# Mutations in an antibody Fv modelled against an Alphabaculovirus endonuclease

A loop arginine, flanked by an aspartate and a leucine, marked the site on this Alphabaculovirus endonuclease where both chains of the starting Fv met the target. All structures and binding effects were evaluated in silico, and none was measured.

Target sequence: MRHQSLYALYIIKTASRQYYTGISKNISQRFRQHQSGRGAKFLRSKTDLQLVYCSQNILCLGCALRVERRLKKRPISFKLKLIDRLINLEQLISFDCERNLCRK

Starting Fv: VH: QVQLVQSGGGVVQPGRSLKLSCLASGYTETSYLMNWVKQRPGRGLEWIGRIHVRYGITHYNQDFKDRFTISRDKSKNTLYLQMNSLRPEDTAVYYCARSEAMYLTDWGQGTLVTVSS VL: DIQMTQSPSTLSASVGDRVTITCKASENVDYFLSWYQQKPGKAPKLLIYGEDFLQTGVPSRFSGSGSGTDFTLTISSLQPDDFATYYCGQGMRDPETFGQGTKVEVK

Numbering is sequential along each chain and follows no antibody scheme. Binder residues are labelled VH or VL, and unlabelled residues belong to the target. Each step was made on, and compared with, the baseline, meaning the best design up to that point.

Step 1. VL p.Val29Pro replaced a CDR-L1 valine that only grazed Gln56. In the computational screen, it was predicted to weaken binding and was discarded. The variant could not be placed reliably. Proline restricts the backbone and may have distorted a loop whose neighboring residues engaged Arg2 and Gln56.

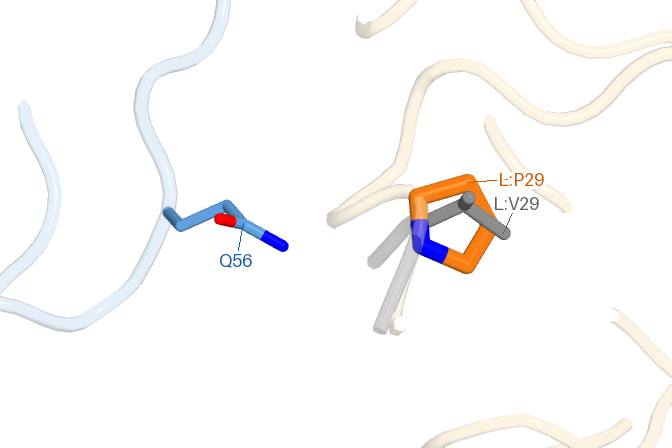
VL p.Val29Pro is overlaid on the baseline pose near Gln56, with the old side chain gray, the new one orange and target residues blue. Only one of the repeated predictions is pictured each time, with dashes for its possible hydrogen bonds; the text counts only contacts that most of the models share.

Step 2. VH p.Tyr55Leu + VL p.Phe53Ile + VL p.Gln55His replaced a tyrosine resting on Leu86, a phenylalanine against Ser28 and Phe31, and a glutamine without steady contact. Predicted binding came out stronger, and this became the baseline. VH Leu55 stayed on Leu86, VL Ile53 lay against Phe31 and Leu51, and VL His55 remained unengaged. VL Tyr49 also reached Leu51, and VH Thr28 hydrogen-bonded to Arg17. Smaller aliphatic side chains may have fitted these hydrophobic surfaces better, although no mutation was isolated.

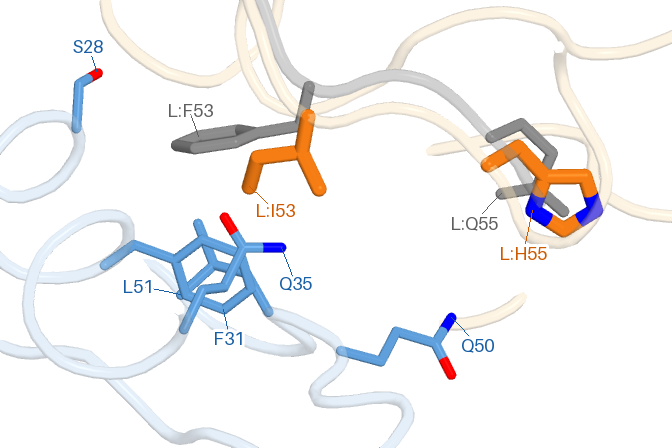
VL p.Phe53Ile + VL p.Gln55His are shown with Ser28, Phe31 and Leu51.

Step 3. VH p.Ile57Val + VH p.Tyr103Trp + VL p.Asp30Glu changed residues lightly touching Leu86 and Leu51, respectively, and an aspartate salt-bridged to Arg2. Carrying them, the binder was predicted to be severely impaired, and the baseline stood. VH Val57 lost Leu86, VH Trp103 leaned on Leu51, and VL Glu30 left Arg2 for Gln56 and a salt bridge with Arg103. Hydrogen bonds from VL Asn28 to Gln56 and VH Thr28 to Arg17 disappeared. Preserving charge evidently did not guarantee the same partner.

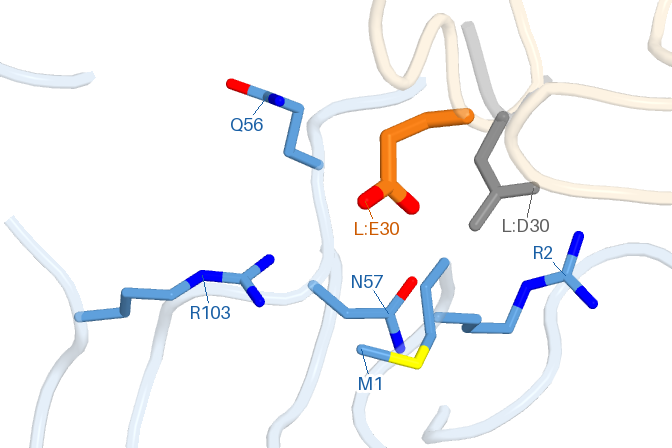
VL p.Asp30Glu is shown with Arg2, Gln56 and Arg103.

Step 4. VH p.Ala101Pro altered the CDR-H3 alanine that sat against Val52. The predicted result was a large setback, and it was dropped. No dependable binding mode emerged. Proline adds a ring and removes the backbone NH, either of which could have disrupted a close approach to this target strand.

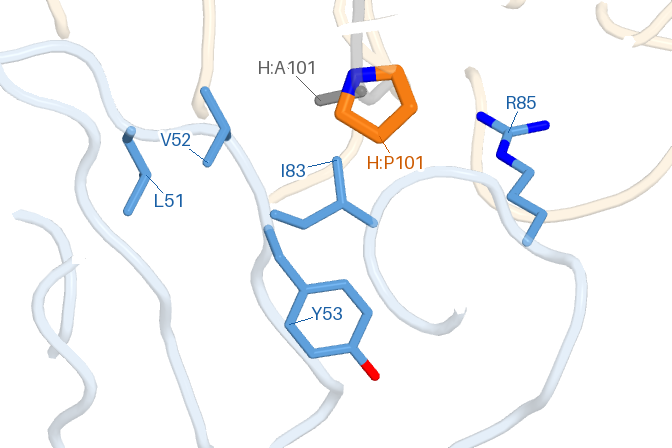
VH p.Ala101Pro is shown with Val52, Ile83 and Arg85.

Step 5. VH p.Ala101Met + VL p.Glu96Tyr replaced the same alanine on Val52 and a glutamate paired with Arg85. The screen predicted much weaker binding, so neither was kept. The complex could not be modelled with confidence. Crowding near Val52, loss of the salt bridge, or both could have been responsible.

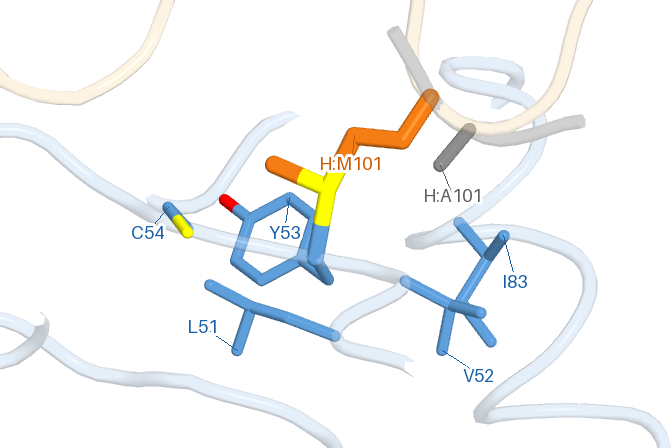
VH p.Ala101Met is shown with Val52, Cys54 and Ile83.

Step 6. VH p.Arg50Thr removed a positive charge lying close to the similarly charged Arg85. Computed binding came out far weaker than for the baseline, which was retained. The variant had no trustworthy placement. The baseline contacts did not explain this, since removing repulsion might have been expected to help.

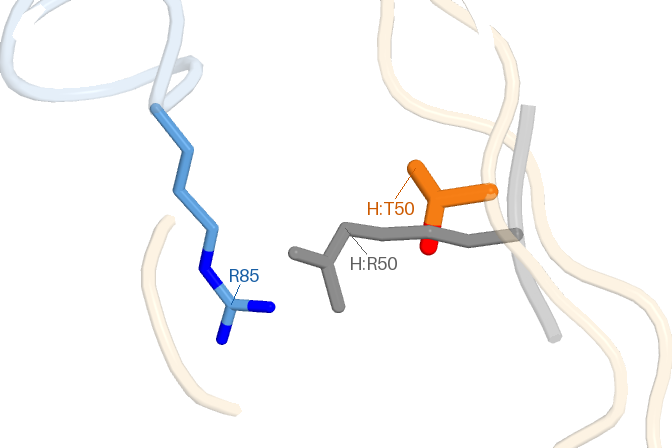
VH p.Arg50Thr is shown with Arg85.

Step 7. VH p.Ser31Lys + VL p.Val29Tyr + VL p.Tyr31Phe changed a serine hydrogen-bonded to Asp84, the valine near Gln56, and an extensively engaged tyrosine. The latter lay against Arg2, Ile27, Cys54, Gln56 and Asn57, hydrogen-bonding to Arg2, Asn57 and the Ile27 backbone. The binder was predicted to be greatly impaired and was set aside. Its position was unresolved. Loss of the tyrosine hydroxyl was a plausible cause, but so was added bulk at the other positions.

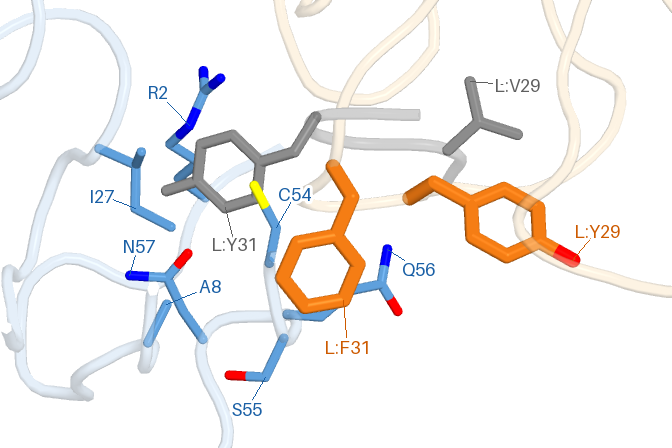
VL p.Tyr31Phe + VL p.Val29Tyr are overlaid on the baseline pose with Arg2, Ile27, Cys54, Gln56 and Asn57.

Step 8. VH p.Ser31Phe changed only the serine bonded to Asp84. The prediction was a major setback, leaving the baseline in place. No reliable complex was obtained. A bulky ring unable to make ordinary hydrogen bonds probably suited this polar spot poorly.

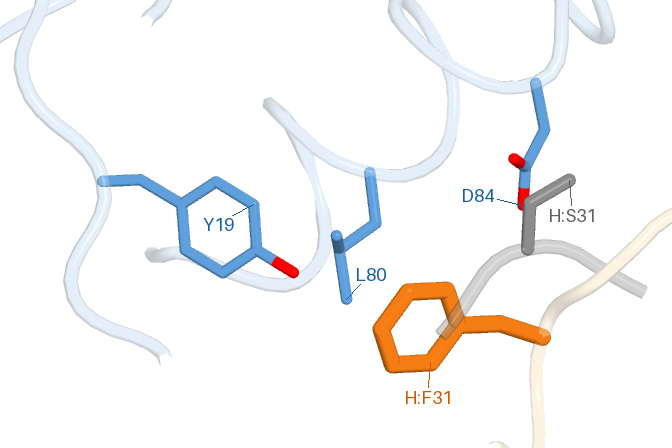
VH p.Ser31Phe is shown with Tyr19, Leu80 and Asp84.

Step 9. VH p.Glu100Phe + VL p.Asp30Ser + VL p.Gly91Ser replaced acids paired with Lys13 and Arg2, respectively, and a glycine whose backbone bonded to Arg85. In the screen, the set was predicted to weaken binding and was not adopted. VH Phe100 lay against Lys13, Gln50 and Val52, VL Ser30 merely brushed Arg2 and Gln56, and VL Ser91 preserved the backbone bond. The new packing apparently did not make up for the lost salt bridges.

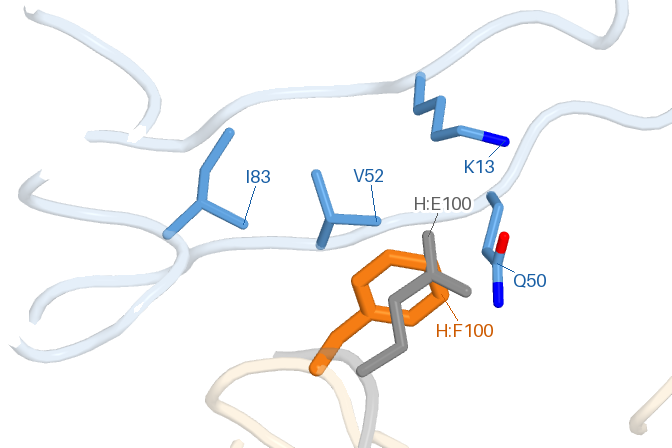
VH p.Glu100Phe is shown with Lys13, Gln50 and Val52.

Step 10. VL p.Tyr31Phe + VL p.Tyr49Leu + VL p.Asp52Ile changed the tyrosine bonded to Arg2, Ile27 and Asn57, a framework tyrosine touching Gln50 and bonded to the Leu51 backbone, and an aspartate paired with Arg32. Modelled binding came out much weaker, and all were discarded. No convincing orientation was found. Each mutation removed a polar group from an engaged residue, so the cost may have been shared.

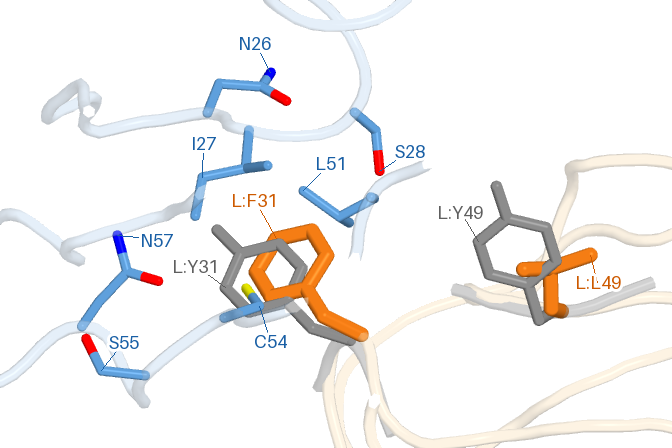
VL p.Tyr31Phe + VL p.Tyr49Leu are shown with Ile27, Leu51, Cys54 and Asn57.

Step 11. VH p.Ser31Asp + VL p.Phe32Asn replaced the serine bonded to Asp84 and a phenylalanine resting on Cys54. With this pair, the binder was improved in predicted binding and became the baseline. VH Asp31 touched Leu80 and formed a salt bridge with Arg17, as did VH Glu29. VL Asn32 hydrogen-bonded to Arg85 and the Cys54 backbone, and VH Met102 reached Asp84. These gains apparently outweighed losing the VL Glu96 salt bridge to Arg85 and the packing of VH His52 on Leu86 and VL Tyr31 on Gln56. Both new side chains found complementary polar partners, but neither was tested alone.

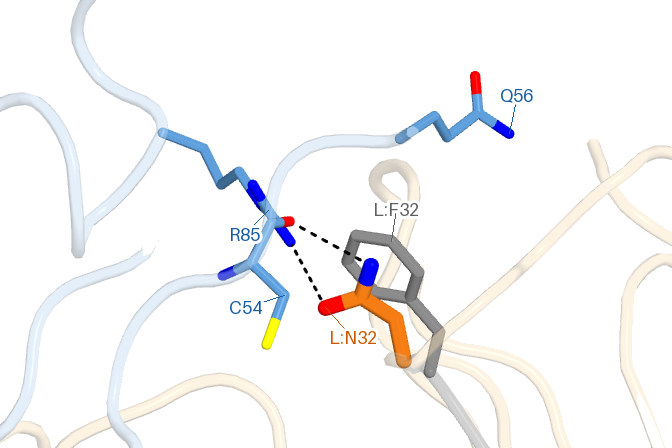
VL p.Phe32Asn is shown with Cys54, Gln56 and Arg85.

Step 12. VH p.Thr105Glu replaced a CDR-H3 threonine in marginal contact with Gln50. The predicted result was an improvement, and the mutation joined the baseline. VH Glu105 hydrogen-bonded to Gln50, probably because the longer side chain brought an acceptor within reach of the amide.

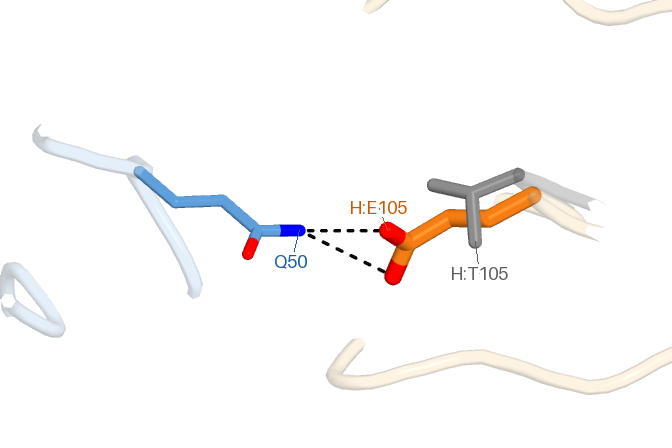
VH p.Thr105Glu is shown with Gln50.

Step 13. VH p.Ala101Pro + VL p.Asp94Pro changed the alanine on Val52 and an aspartate with no lasting target contact. The screen predicted far weaker binding, and the pair was rejected. VH Pro101 touched Ile83 instead of Val52, and VL Pro94 touched Arg85. New contacts arose with Cys54, Gln56 and Ser28, but VH Glu29 lost its Arg17 salt bridge and VH Leu55 left Leu80 and Lys81. This suggested an unfavorable shift of the whole interface.

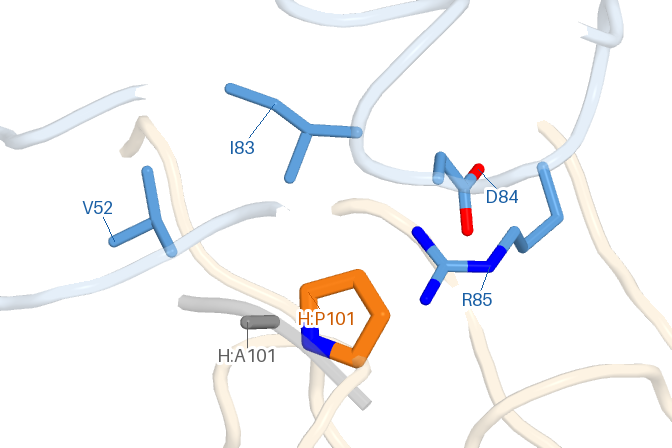
VH p.Ala101Pro is shown with Val52, Ile83 and Arg85.

Step 14. VH p.Gly56Asn + VH p.Tyr103Phe replaced an unengaged glycine and a tyrosine by then hydrogen-bonded to Gln50 and the Leu51 backbone. Predicted binding came out about equal to the baseline, which was kept. VH Asn56 found no partner, while VH Phe103 and VL Tyr49 lay against Gln50. The VH Glu29 salt bridge to Arg17 was lost, but VH Arg98 no longer sat near the like-charged Lys13. Packing and reduced repulsion may have offset the missing polar interactions.

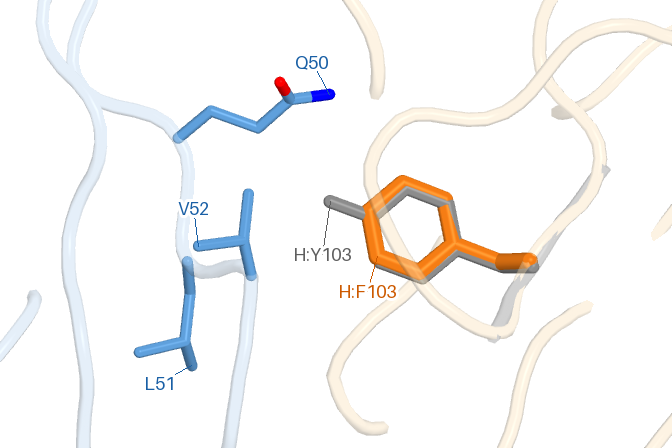
VH p.Tyr103Phe is shown with Gln50, Leu51 and Val52.

Step 15. VL p.Val29Ile + VL p.Tyr31Phe altered the valine skimming Gln56 and the tyrosine bonded to Asn57 and the Ile27 backbone. So modified, the binder was predicted to be severely impaired and was not carried forward. It could not be positioned reliably. With only a conservative mutation alongside, the missing hydroxyl was the likelier cause, although VL Val29 might itself have been sensitive.

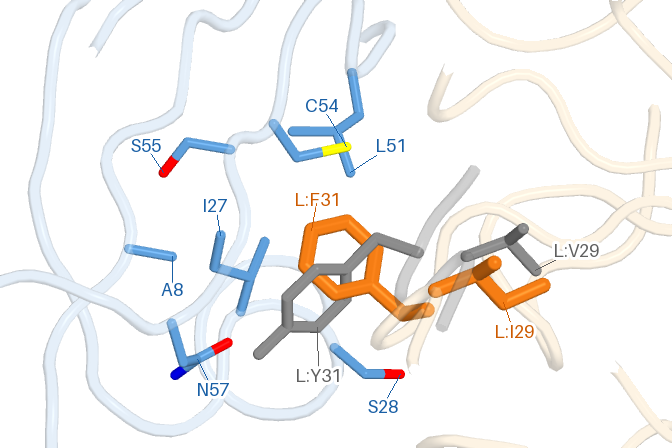
VL p.Tyr31Phe + VL p.Val29Ile are shown with Ile27, Cys54 and Asn57.

Step 16. VH p.Ile57Lys + VH p.Ala101Pro + VL p.Gly91Ser changed residues contacting Leu86, Val52 and Arg85, respectively. The computed outcome was a large setback, and the baseline stood. The binding mode was uncertain. The proline could have sufficed, given step 4, and lysine was also an unlikely match for hydrophobic Leu86.

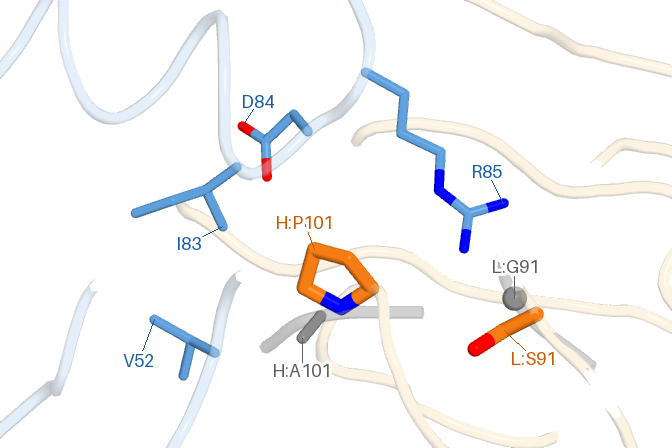
VH p.Ala101Pro + VL p.Gly91Ser are shown with Val52, Ile83 and Arg85.

Step 17. VL p.Tyr49Phe + VL p.Glu51Phe + VL p.Ile53Arg replaced a tyrosine on Leu51, a glutamate bonded to Arg2 and Ser28, and the isoleucine against Phe31 and Leu51. In the screen, they were predicted to weaken binding greatly and were dropped. No credible complex resulted. Removing an acid from Arg2 while placing a charge on a hydrophobic patch probably mismatched both surfaces.

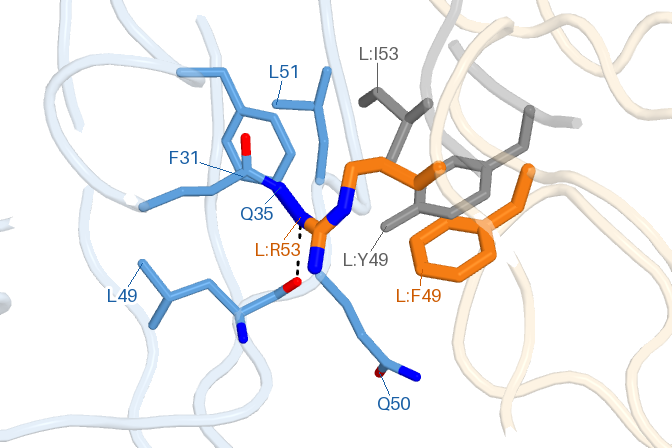
VL p.Ile53Arg + VL p.Tyr49Phe are shown with Phe31, Gln50 and Leu51.

Step 18. VH p.Leu33Asn + VH p.Ala101Tyr + VL p.Asp30Leu changed a leucine against Asp84, the alanine on Val52 and the aspartate paired with Arg2. Predicted binding came out far weaker, and the baseline was retained. VH Asn33 hydrogen-bonded to Asp84, VH Tyr101 touched Val52, Tyr53 and Ile83 and bonded to the Cys54 backbone, and VL Met92 gained a backbone bond to Arg85. However, VL Leu30 turned to Gln56, VL Tyr31 lost its packing against Arg2, and VH Leu55 left Leu80 and Lys81. Local gains seemed to come at the expense of contacts on both flanks.

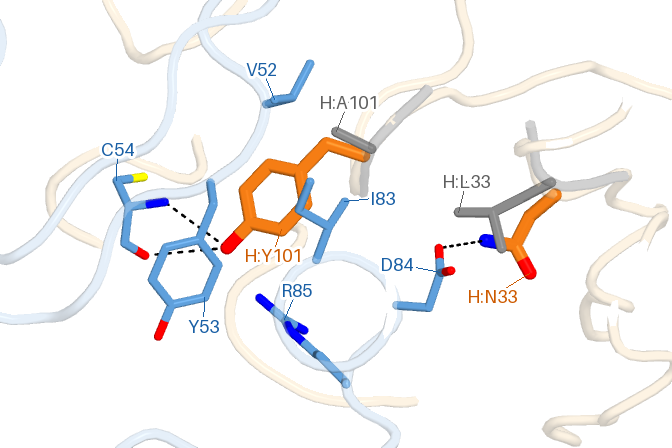
VH p.Ala101Tyr + VH p.Leu33Asn are shown with Val52, Tyr53, Cys54, Ile83 and Asp84.

The best design was that of step 12, combining VH p.Ser31Asp + p.Tyr55Leu + p.Thr105Glu with VL p.Phe32Asn + p.Phe53Ile + p.Gln55His. It had a confidently modelled interface and was predicted to bind far better than the starting Fv.

Final Fv: VH: QVQLVQSGGGVVQPGRSLKLSCLASGYTETDYLMNWVKQRPGRGLEWIGRIHVRLGITHYNQDFKDRFTISRDKSKNTLYLQMNSLRPEDTAVYYCARSEAMYLEDWGQGTLVTVSS VL: DIQMTQSPSTLSASVGDRVTITCKASENVDYNLSWYQQKPGKAPKLLIYGEDILHTGVPSRFSGSGSGTDFTLTISSLQPDDFATYYCGQGMRDPETFGQGTKVEVK

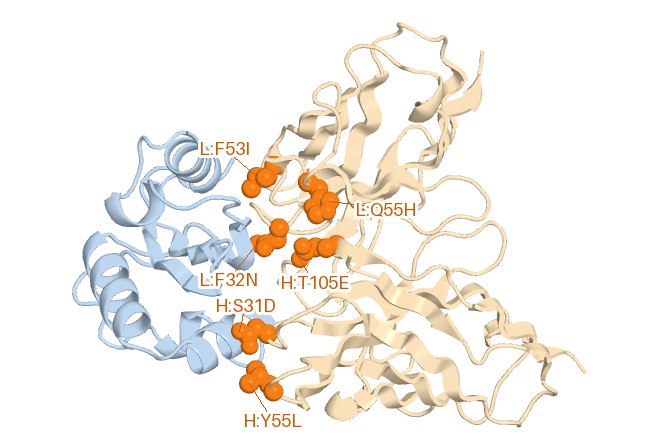
The final complex is shown with the target pale blue, the binder pale orange and side chains differing from the start as orange spheres.

Overall, the predictions favored acids facing the target's basic residues: VL Asp30 and Glu51 at Arg2, VL Asp52 at Arg32, VH Glu100 at Lys13, and VH Glu29 and Asp31 at Arg17. They also favored hydrogen-bonding groups, with VL Tyr31 at Ile27 and Asn57, VL Asn28 at Gln56, VL Asn32 at Cys54 and Arg85, and VH Glu105 at Gln50. VH Arg50 was best retained, possibly because it could pair with Asp84, as it did in the final model. Aliphatic side chains suited Phe31 and Leu51 (VL Ile53), Leu80 (VH Leu55) and Leu86 (VH Ile57), while Val52 was best met by the small VH Ala101.

The predictions disfavored proline or bulk at VH 101, proline at VL 29 and phenylalanine at VH 31. Every variant that removed the VL Tyr31 hydroxyl or replaced an acid facing Arg2 also fared worse, although these mutations were only tested alongside others.